Sequence changes in a nanobody modelled against a DUF6946 family protein

The target was a DUF6946 family protein from Intestinibacter bartlettii.

Target sequence: MEYTNIIFYGEPEAVTSLEGRGGGRHHDLLLVQENEVVVGVEAKSDEDFGKFVCKELFGNKDYKELFDSISENKFTRVNSLYNDIYGYDLYKNMELRYQLLTATDGILKEARKANTSKAVLLVLTLKKEGCYTEKKVEANLKDLKNFVDSLGTPLKDGQYNLPGYPDIDFYVEYVEVEV

Starting nanobody, numbered sequentially along the chain: QVQLVESGGGLVQAGGSLRLSCAASGNISKFNTAGWYRQTPGSQRELVATILFTADGGAGNTNYVDSVKGRFTISGDNAKNTVYLQMSSLKPEDTAVYYCNLSKSLSGLLKANSYWGQGTQVTVSS

Predicted starting complex, target first:
Amino acid sequence: MEYTNIIFYGEPEAVTSLEGRGGGRHHDLLLVQENEVVVGVEAKSDEDFGKFVCKELFGNKDYKELFDSISENKFTRVNSLYNDIYGYDLYKNMELRYQLLTATDGILKEARKANTSKAVLLVLTLKKEGCYTEKKVEANLKDLKNFVDSLGTPLKDGQYNLPGYPDIDFYVEYVEVEV
Amino acid sequence: QVQLVESGGGLVQAGGSLRLSCAASGNISKFNTAGWYRQTPGSQRELVATILFTADGGAGNTNYVDSVKGRFTISGDNAKNTVYLQMSSLKPEDTAVYYCNLSKSLSGLLKANSYWGQGTQVTVSS
């Protein structure tokens, strides 16, 4: 049996700096193959992808009434994600899960750092009998599909070239694993 | 576990049209991609078309092998749990067994979490 030596540098719980002050993006697992690919793994049982963008900016407040009170730091961070991913300032489409935006931008920043032309967001659902509900897994898949829909039309091989990273082929992938 | 049953194949003259259907025993909205593949005897199964479903279950991005672009259209109907392949301007080269695939892969590149039908024969006479 002939094997190709493919070497990944694994970084459990790697942290990527984001724009603005505060903590960086915490990856569940970051797999790096220098000059080739970065894979960010987001592992879940059935927990959600965290807050929607609107809740990240405004908490539980009605954002229409508090627009002028948005933290400069929170706005800077979220606006940077939108510019990097979509190429526009934050003014619409705030019903996306914040974790998916930070994961995506973090993975692409790491791909740039590792001089790679490919980056992958891999969402991995670990299904152990008695440890998840199908309804929550389905809700998470819907949230992930909303994010993928927001990226627009992929190129012919299923990749996206995001505005902030035009030279990197970005892929989103989903796998369920019985454990 | 999902079972897939293809139908709509048959014999057709070159230049004709067929609509293949793939009825799923379960809810197709639980999957991210659907695809049609075809196989001739002695060859590997070849990709024909894929569709990535939107979060609301509608038609998302589609992809086609170059030989069928402009002639074939893949679509899905969540209400009927059915995936379709509309085939027009058929050529003798399109003769094959056509297989339906449903998958949780978002790229259509991974075979994990995917299901296949038994296939339906399409024969295009000259």

All structures and outcomes described here were computed, not measured, with each predicted complex judged at its binding interface.

The first trial made Gly108Thr in CDR3, where the glycine had no consistent contact with the target. The change was predicted to be helpful and entered the parent sequence. Thr108 hydrogen-bonded to the backbone of target loop residue Asp157, including through its own backbone. Threonine is less flexible than glycine and may have steadied CDR3 against this loop.

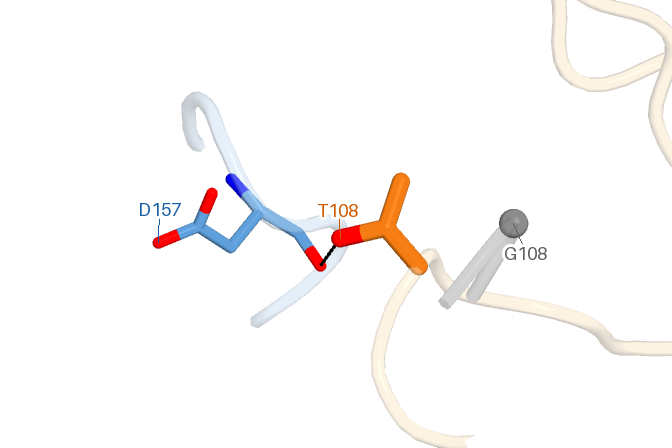
Gly108Thr beside target Asp157, with the old side chain gray, the new one orange and target residues blue. These views use one predicted model apiece and draw its polar contacts as dashes; the description keeps to bonds found in a majority of the models.

Leu110Gln altered a CDR3 leucine that lay against target Glu173 and formed a backbone hydrogen bond with it. The variant ranked far worse than the parent sequence. Glutamine still touched Glu173 but lacked the bond, suggesting that a nonpolar side chain seated this segment better, even beside an acidic residue.

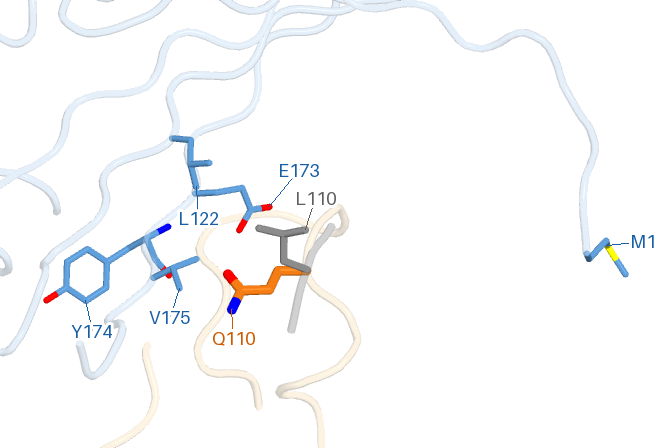
Leu110Gln with target Leu122, Glu173, Tyr174 and Val175.

Phe53Gln + Leu109Tyr followed. In CDR2, Phe53 had a backbone hydrogen bond to target Lys145; in CDR3, Leu109 rested on target Met1, Val120, Tyr171 and Glu173 and bonded to the Met1 backbone. The pair ranked worse. Gln53 hydrogen-bonded to Lys145, but Tyr109 only grazed the target, and binder Thr108 lost its backbone-to-backbone bond with Asp157. The ring may have been too bulky, although the changes were not separated.

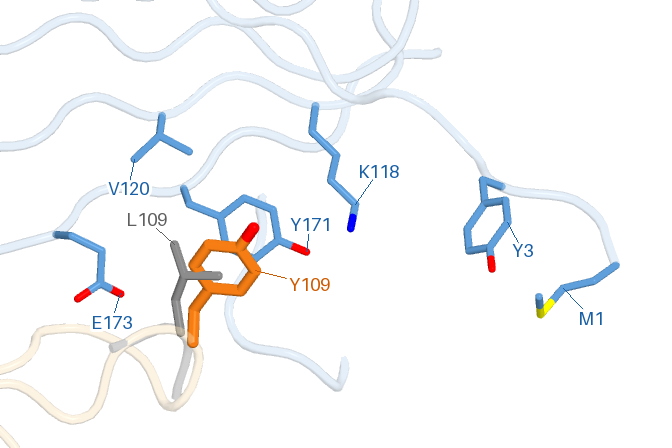
Leu109Tyr with target Met1, Lys118, Val120, Tyr171 and Glu173.

In Asp56Tyr + Ser107Asp, the CDR2 aspartate had only brushed target Lys142, whereas the CDR3 serine touched target Gly158 and hydrogen-bonded to Glu173. The combination was predicted to be very harmful. The nanobody could not be placed reliably. Repulsion between Asp107 and the target's Glu173 or Asp157 was plausible, but Tyr56 may have contributed.

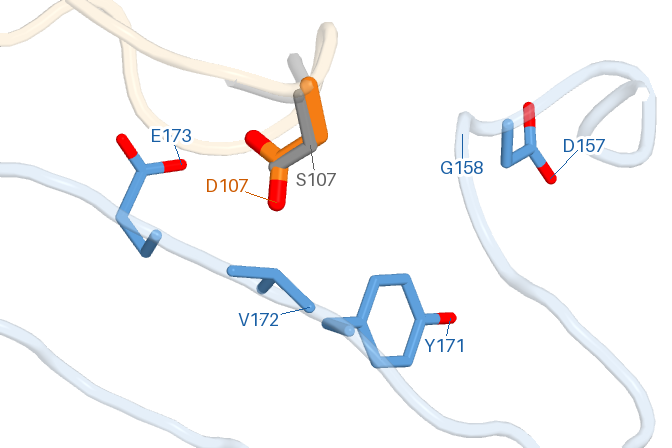
Ser107Asp with target Asp157, Gly158, Tyr171 and Glu173.

Leu109Pro replaced the leucine that covered target Met1, Val120, Tyr171 and Glu173. It ranked far worse, and no dependable binding arrangement emerged. Proline has no backbone NH, restricts loop geometry and reaches less far than leucine, any of which could have unsettled this contact.

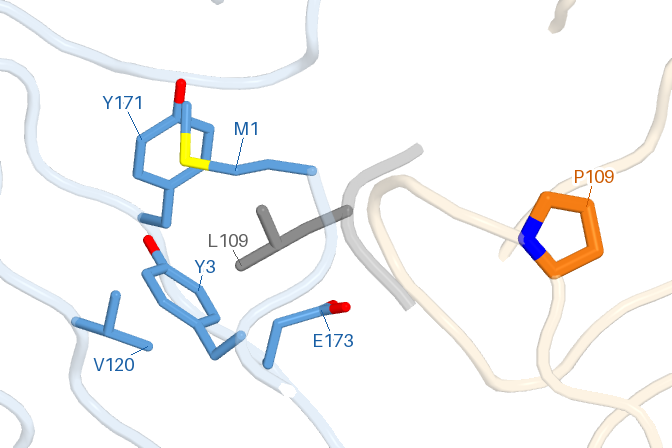
Leu109Pro, overlaid on the parent's pose, with target Met1, Val120, Tyr171 and Glu173.

Leu52Ile + Ser105Lys changed a CDR2 leucine in marginal contact with target Val148, Pro154 and Tyr160, and a CDR3 serine hydrogen-bonded to target Glu173. Together they were predicted to be strongly harmful, leaving the nanobody's position uncertain. Lysine would complement the glutamate's charge but may have been too long for the space; the part played by Ile52 was unresolved.

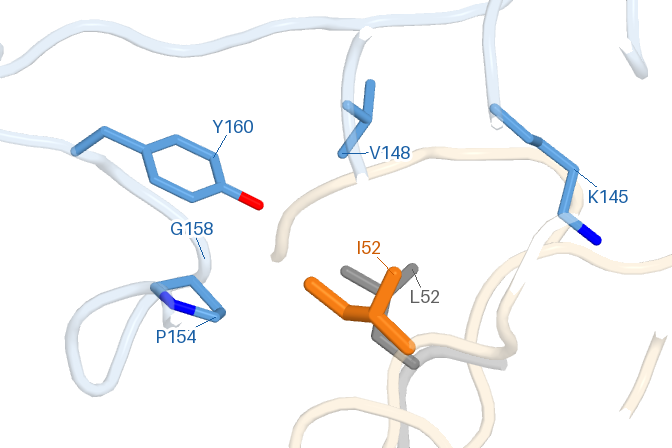
Leu52Ile with target Val148, Pro154 and Tyr160.

Leu106Ile concerned a CDR3 residue lying between the target's helix, at Leu144, and its strand, at Val172 and Tyr174, with a backbone bond to Glu173. The isomer ranked worse. It reached Val148 but lost Val172 and the bond, while binder Ala55 lost contacts along the helix. Branching close to the backbone probably filled this hydrophobic site less well.

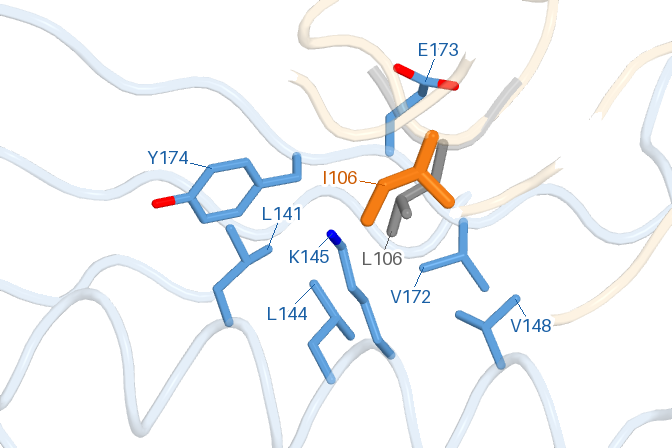
Leu106Ile with target Leu144, Val148, Val172, Glu173 and Tyr174.

Leu109Ser + Lys111Trp exchanged the leucine lying over target Val120 and Tyr171, along with a CDR3 lysine that scarcely reached target Glu173. The prediction was very harmful. Ser109 kept Tyr171 and bonded to the Asp157 backbone but gave up Met1, Val120 and Glu173, and Trp111 found no lasting partner. Binder Ser107 also lost its bond to Glu173. Reduced nonpolar coverage was a likely cause, though not an isolated one.

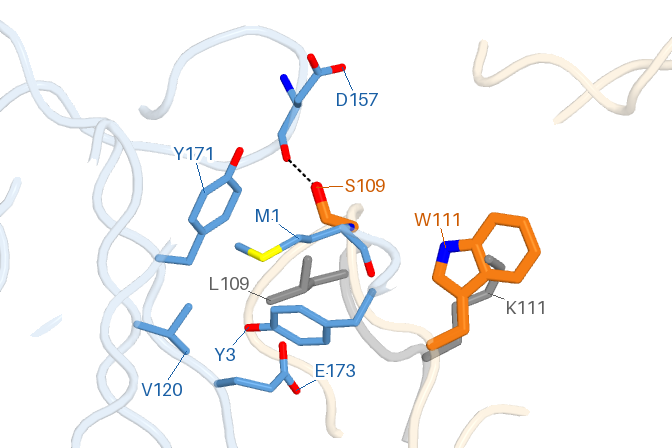
Leu109Ser + Lys111Trp with target Met1, Val120, Asp157, Tyr171 and Glu173.

Ser105Lys + Leu109Tyr combined replacements of the serine bonded to target Glu173 and the leucine resting against that same residue and its neighbours. This variant ranked far worse and gave no trustworthy placement. Both changes added bulk along the target strand and may have crowded it, but neither was tested alone.

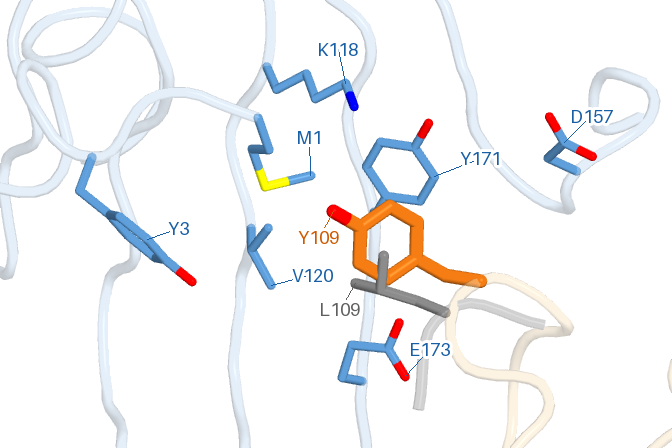
Leu109Tyr with target Met1, Val120, Tyr171 and Glu173.

In CDR1, Asn32Asp put a charge on a residue touching target Leu141 and Lys145. The change was predicted to be highly harmful. Asp32 formed a salt bridge with Lys145, but it lost Leu141, the nanobody shifted, and binder Ala55 lost contacts with the helix. The new ion pair apparently did not compensate for the rearrangement.

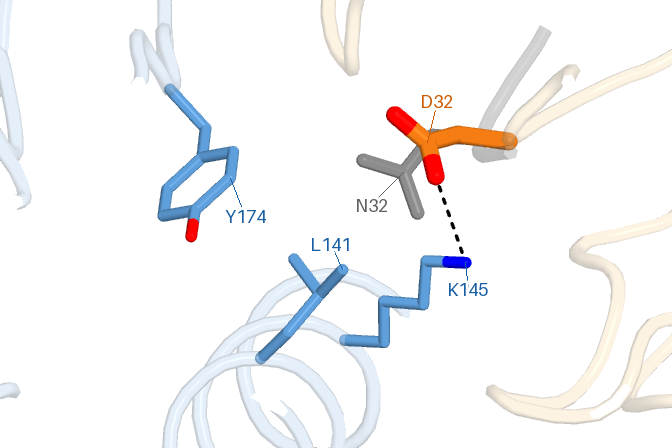
Asn32Asp with target Leu141, Lys145 and Tyr174.

Thr33Ser + Leu106Phe paired a CDR1 threonine lacking stable target contact with the leucine set against target Leu144, Val172 and Tyr174. The variant ranked better, and both changes joined Gly108Thr in the parent sequence. Phe106 lost the backbone bond to Glu173 but kept those packing partners and added Lys145 and Val148. The backbones of binder Ser29 and Phe31 gained bonds to Lys145, while Phe53 lost its own. Ser33 made no regular contact, so fuller packing by the ring was the likelier explanation, though an indirect effect of serine remained possible.

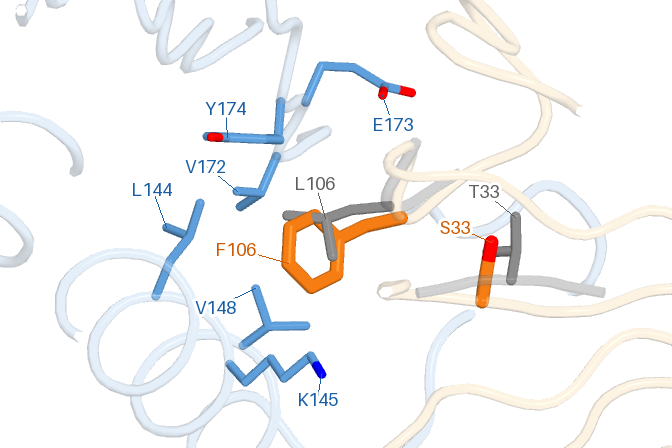
Thr33Ser + Leu106Phe with target Leu144, Lys145, Val148, Val172 and Tyr174.

Phe53Asp changed a residue that now only skimmed target Lys145. It ranked far worse than the updated parent sequence. Asp53 made a backbone hydrogen bond to Lys145 without a salt bridge, and binder Ser29 and Phe31 lost their bonds to that lysine. The phenylalanine may have supported the shape of the binder's loops.

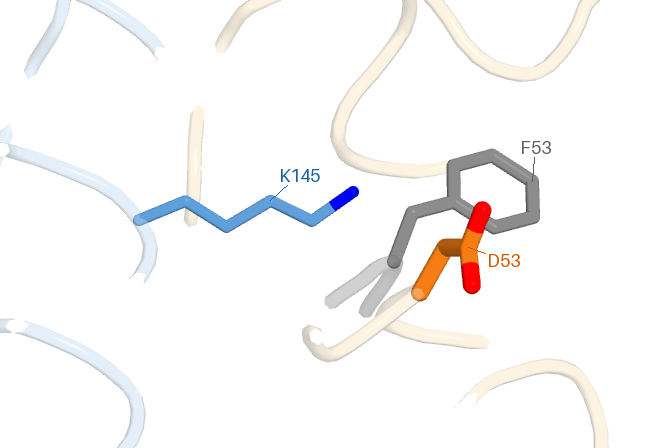
Phe53Asp beside target Lys145.

Ser107Gln lengthened a side chain that touched target Gly158 and Tyr171 and hydrogen-bonded to Glu173. The change was predicted to be very harmful. Glutamine bonded to the backbones of Gly158 and Val172 instead of Glu173, and binder Thr108 lost its bonds to Asp157. The site seemed to suit a small, neutral polar residue.

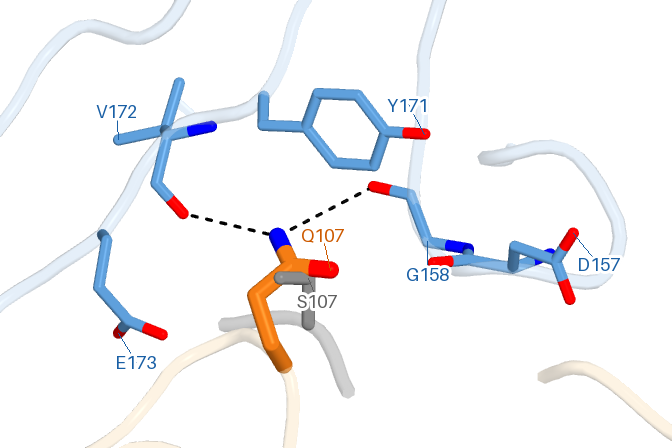
Ser107Gln with target Asp157, Gly158, Tyr171, Val172 and Glu173.

Lys30Leu + Leu52Tyr altered a CDR1 lysine salt-bridged to target Glu138 and the CDR2 leucine now resting on target Pro154. The pair ranked worse. Leu30 and Tyr52 touched the same respective partners, and CDR2 gained helix contacts, but the salt bridge was gone. Its loss could explain the result, although Tyr52 could not be excluded.

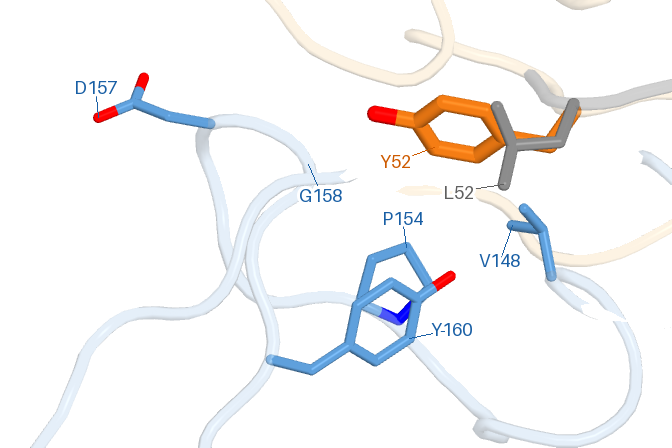
Leu52Tyr with target Val148, Pro154 and Tyr160.

Phe53Pro replaced the phenylalanine that lightly touched target Lys145. The change was predicted to be harmful. Proline's contact was equally faint, while binder framework residue Asn61 traded contacts with target Thr153 and Pro154 for bonds to Asp149. Local contacts did not explain the outcome; altered CDR2 geometry was one possibility.

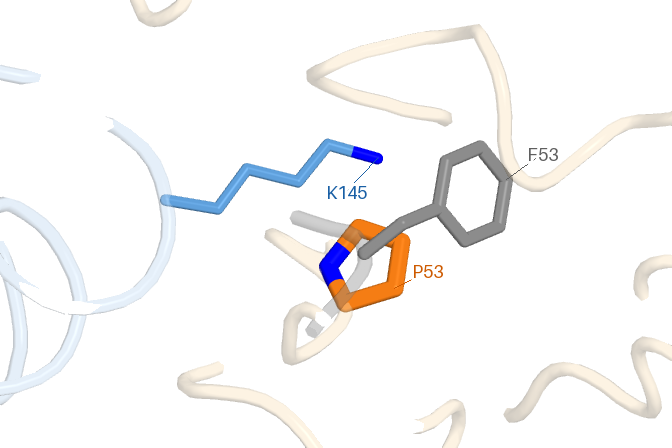
Phe53Pro beside target Lys145.

The best design carried Thr33Ser + Leu106Phe + Gly108Thr. It ranked far better than the starting nanobody, and its interface was predicted with moderate confidence.

Final sequence: QVQLVESGGGLVQAGGSLRLSCAASGNISKFNSAGWYRQTPGSQRELVATILFTADGGAGNTNYVDSVKGRFTISGDNAKNTVYLQMSSLKPEDTAVYYCNLSKSFSTLLKANSYWGQGTQVTVSS

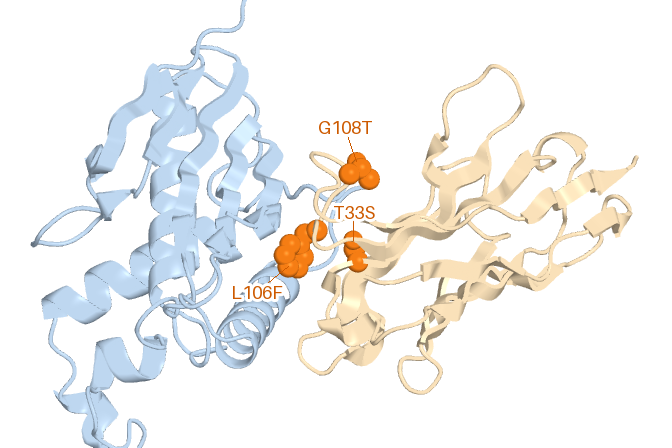
The whole final complex, with the target pale blue, the binder pale orange and side chains differing from the start as orange spheres.

Overall, the predictions favored a CDR3 fitted closely along the target strand from Tyr171 to Glu176. At binder position 106 they favored a large hydrophobic residue spanning target Leu144, Val148, Val172 and Tyr174, with phenylalanine preferred in the company of Ser33. They also favored small serines at 105 and 107 bonding to target Glu173, threonine at 108 against the Asp157 backbone, and leucines at 109 and 110. Outside CDR3, the preferred binder kept Lys30 opposite target Glu138, neutral Asn32 and Phe53 near Lys145, and framework Asn61 and Asn63 against the loop around Pro154.

The predictions disfavored isoleucine at binder position 106, glutamine at 107 or 110, proline at 53 or 109, and aspartate at 32 or 53, despite the nearby target lysine. Lysine at 105, aspartate at 107 and tyrosine or serine at 109 were also suspect, but appeared only in paired changes. A new hydrogen bond or salt bridge was often not enough when neighbouring contacts were lost.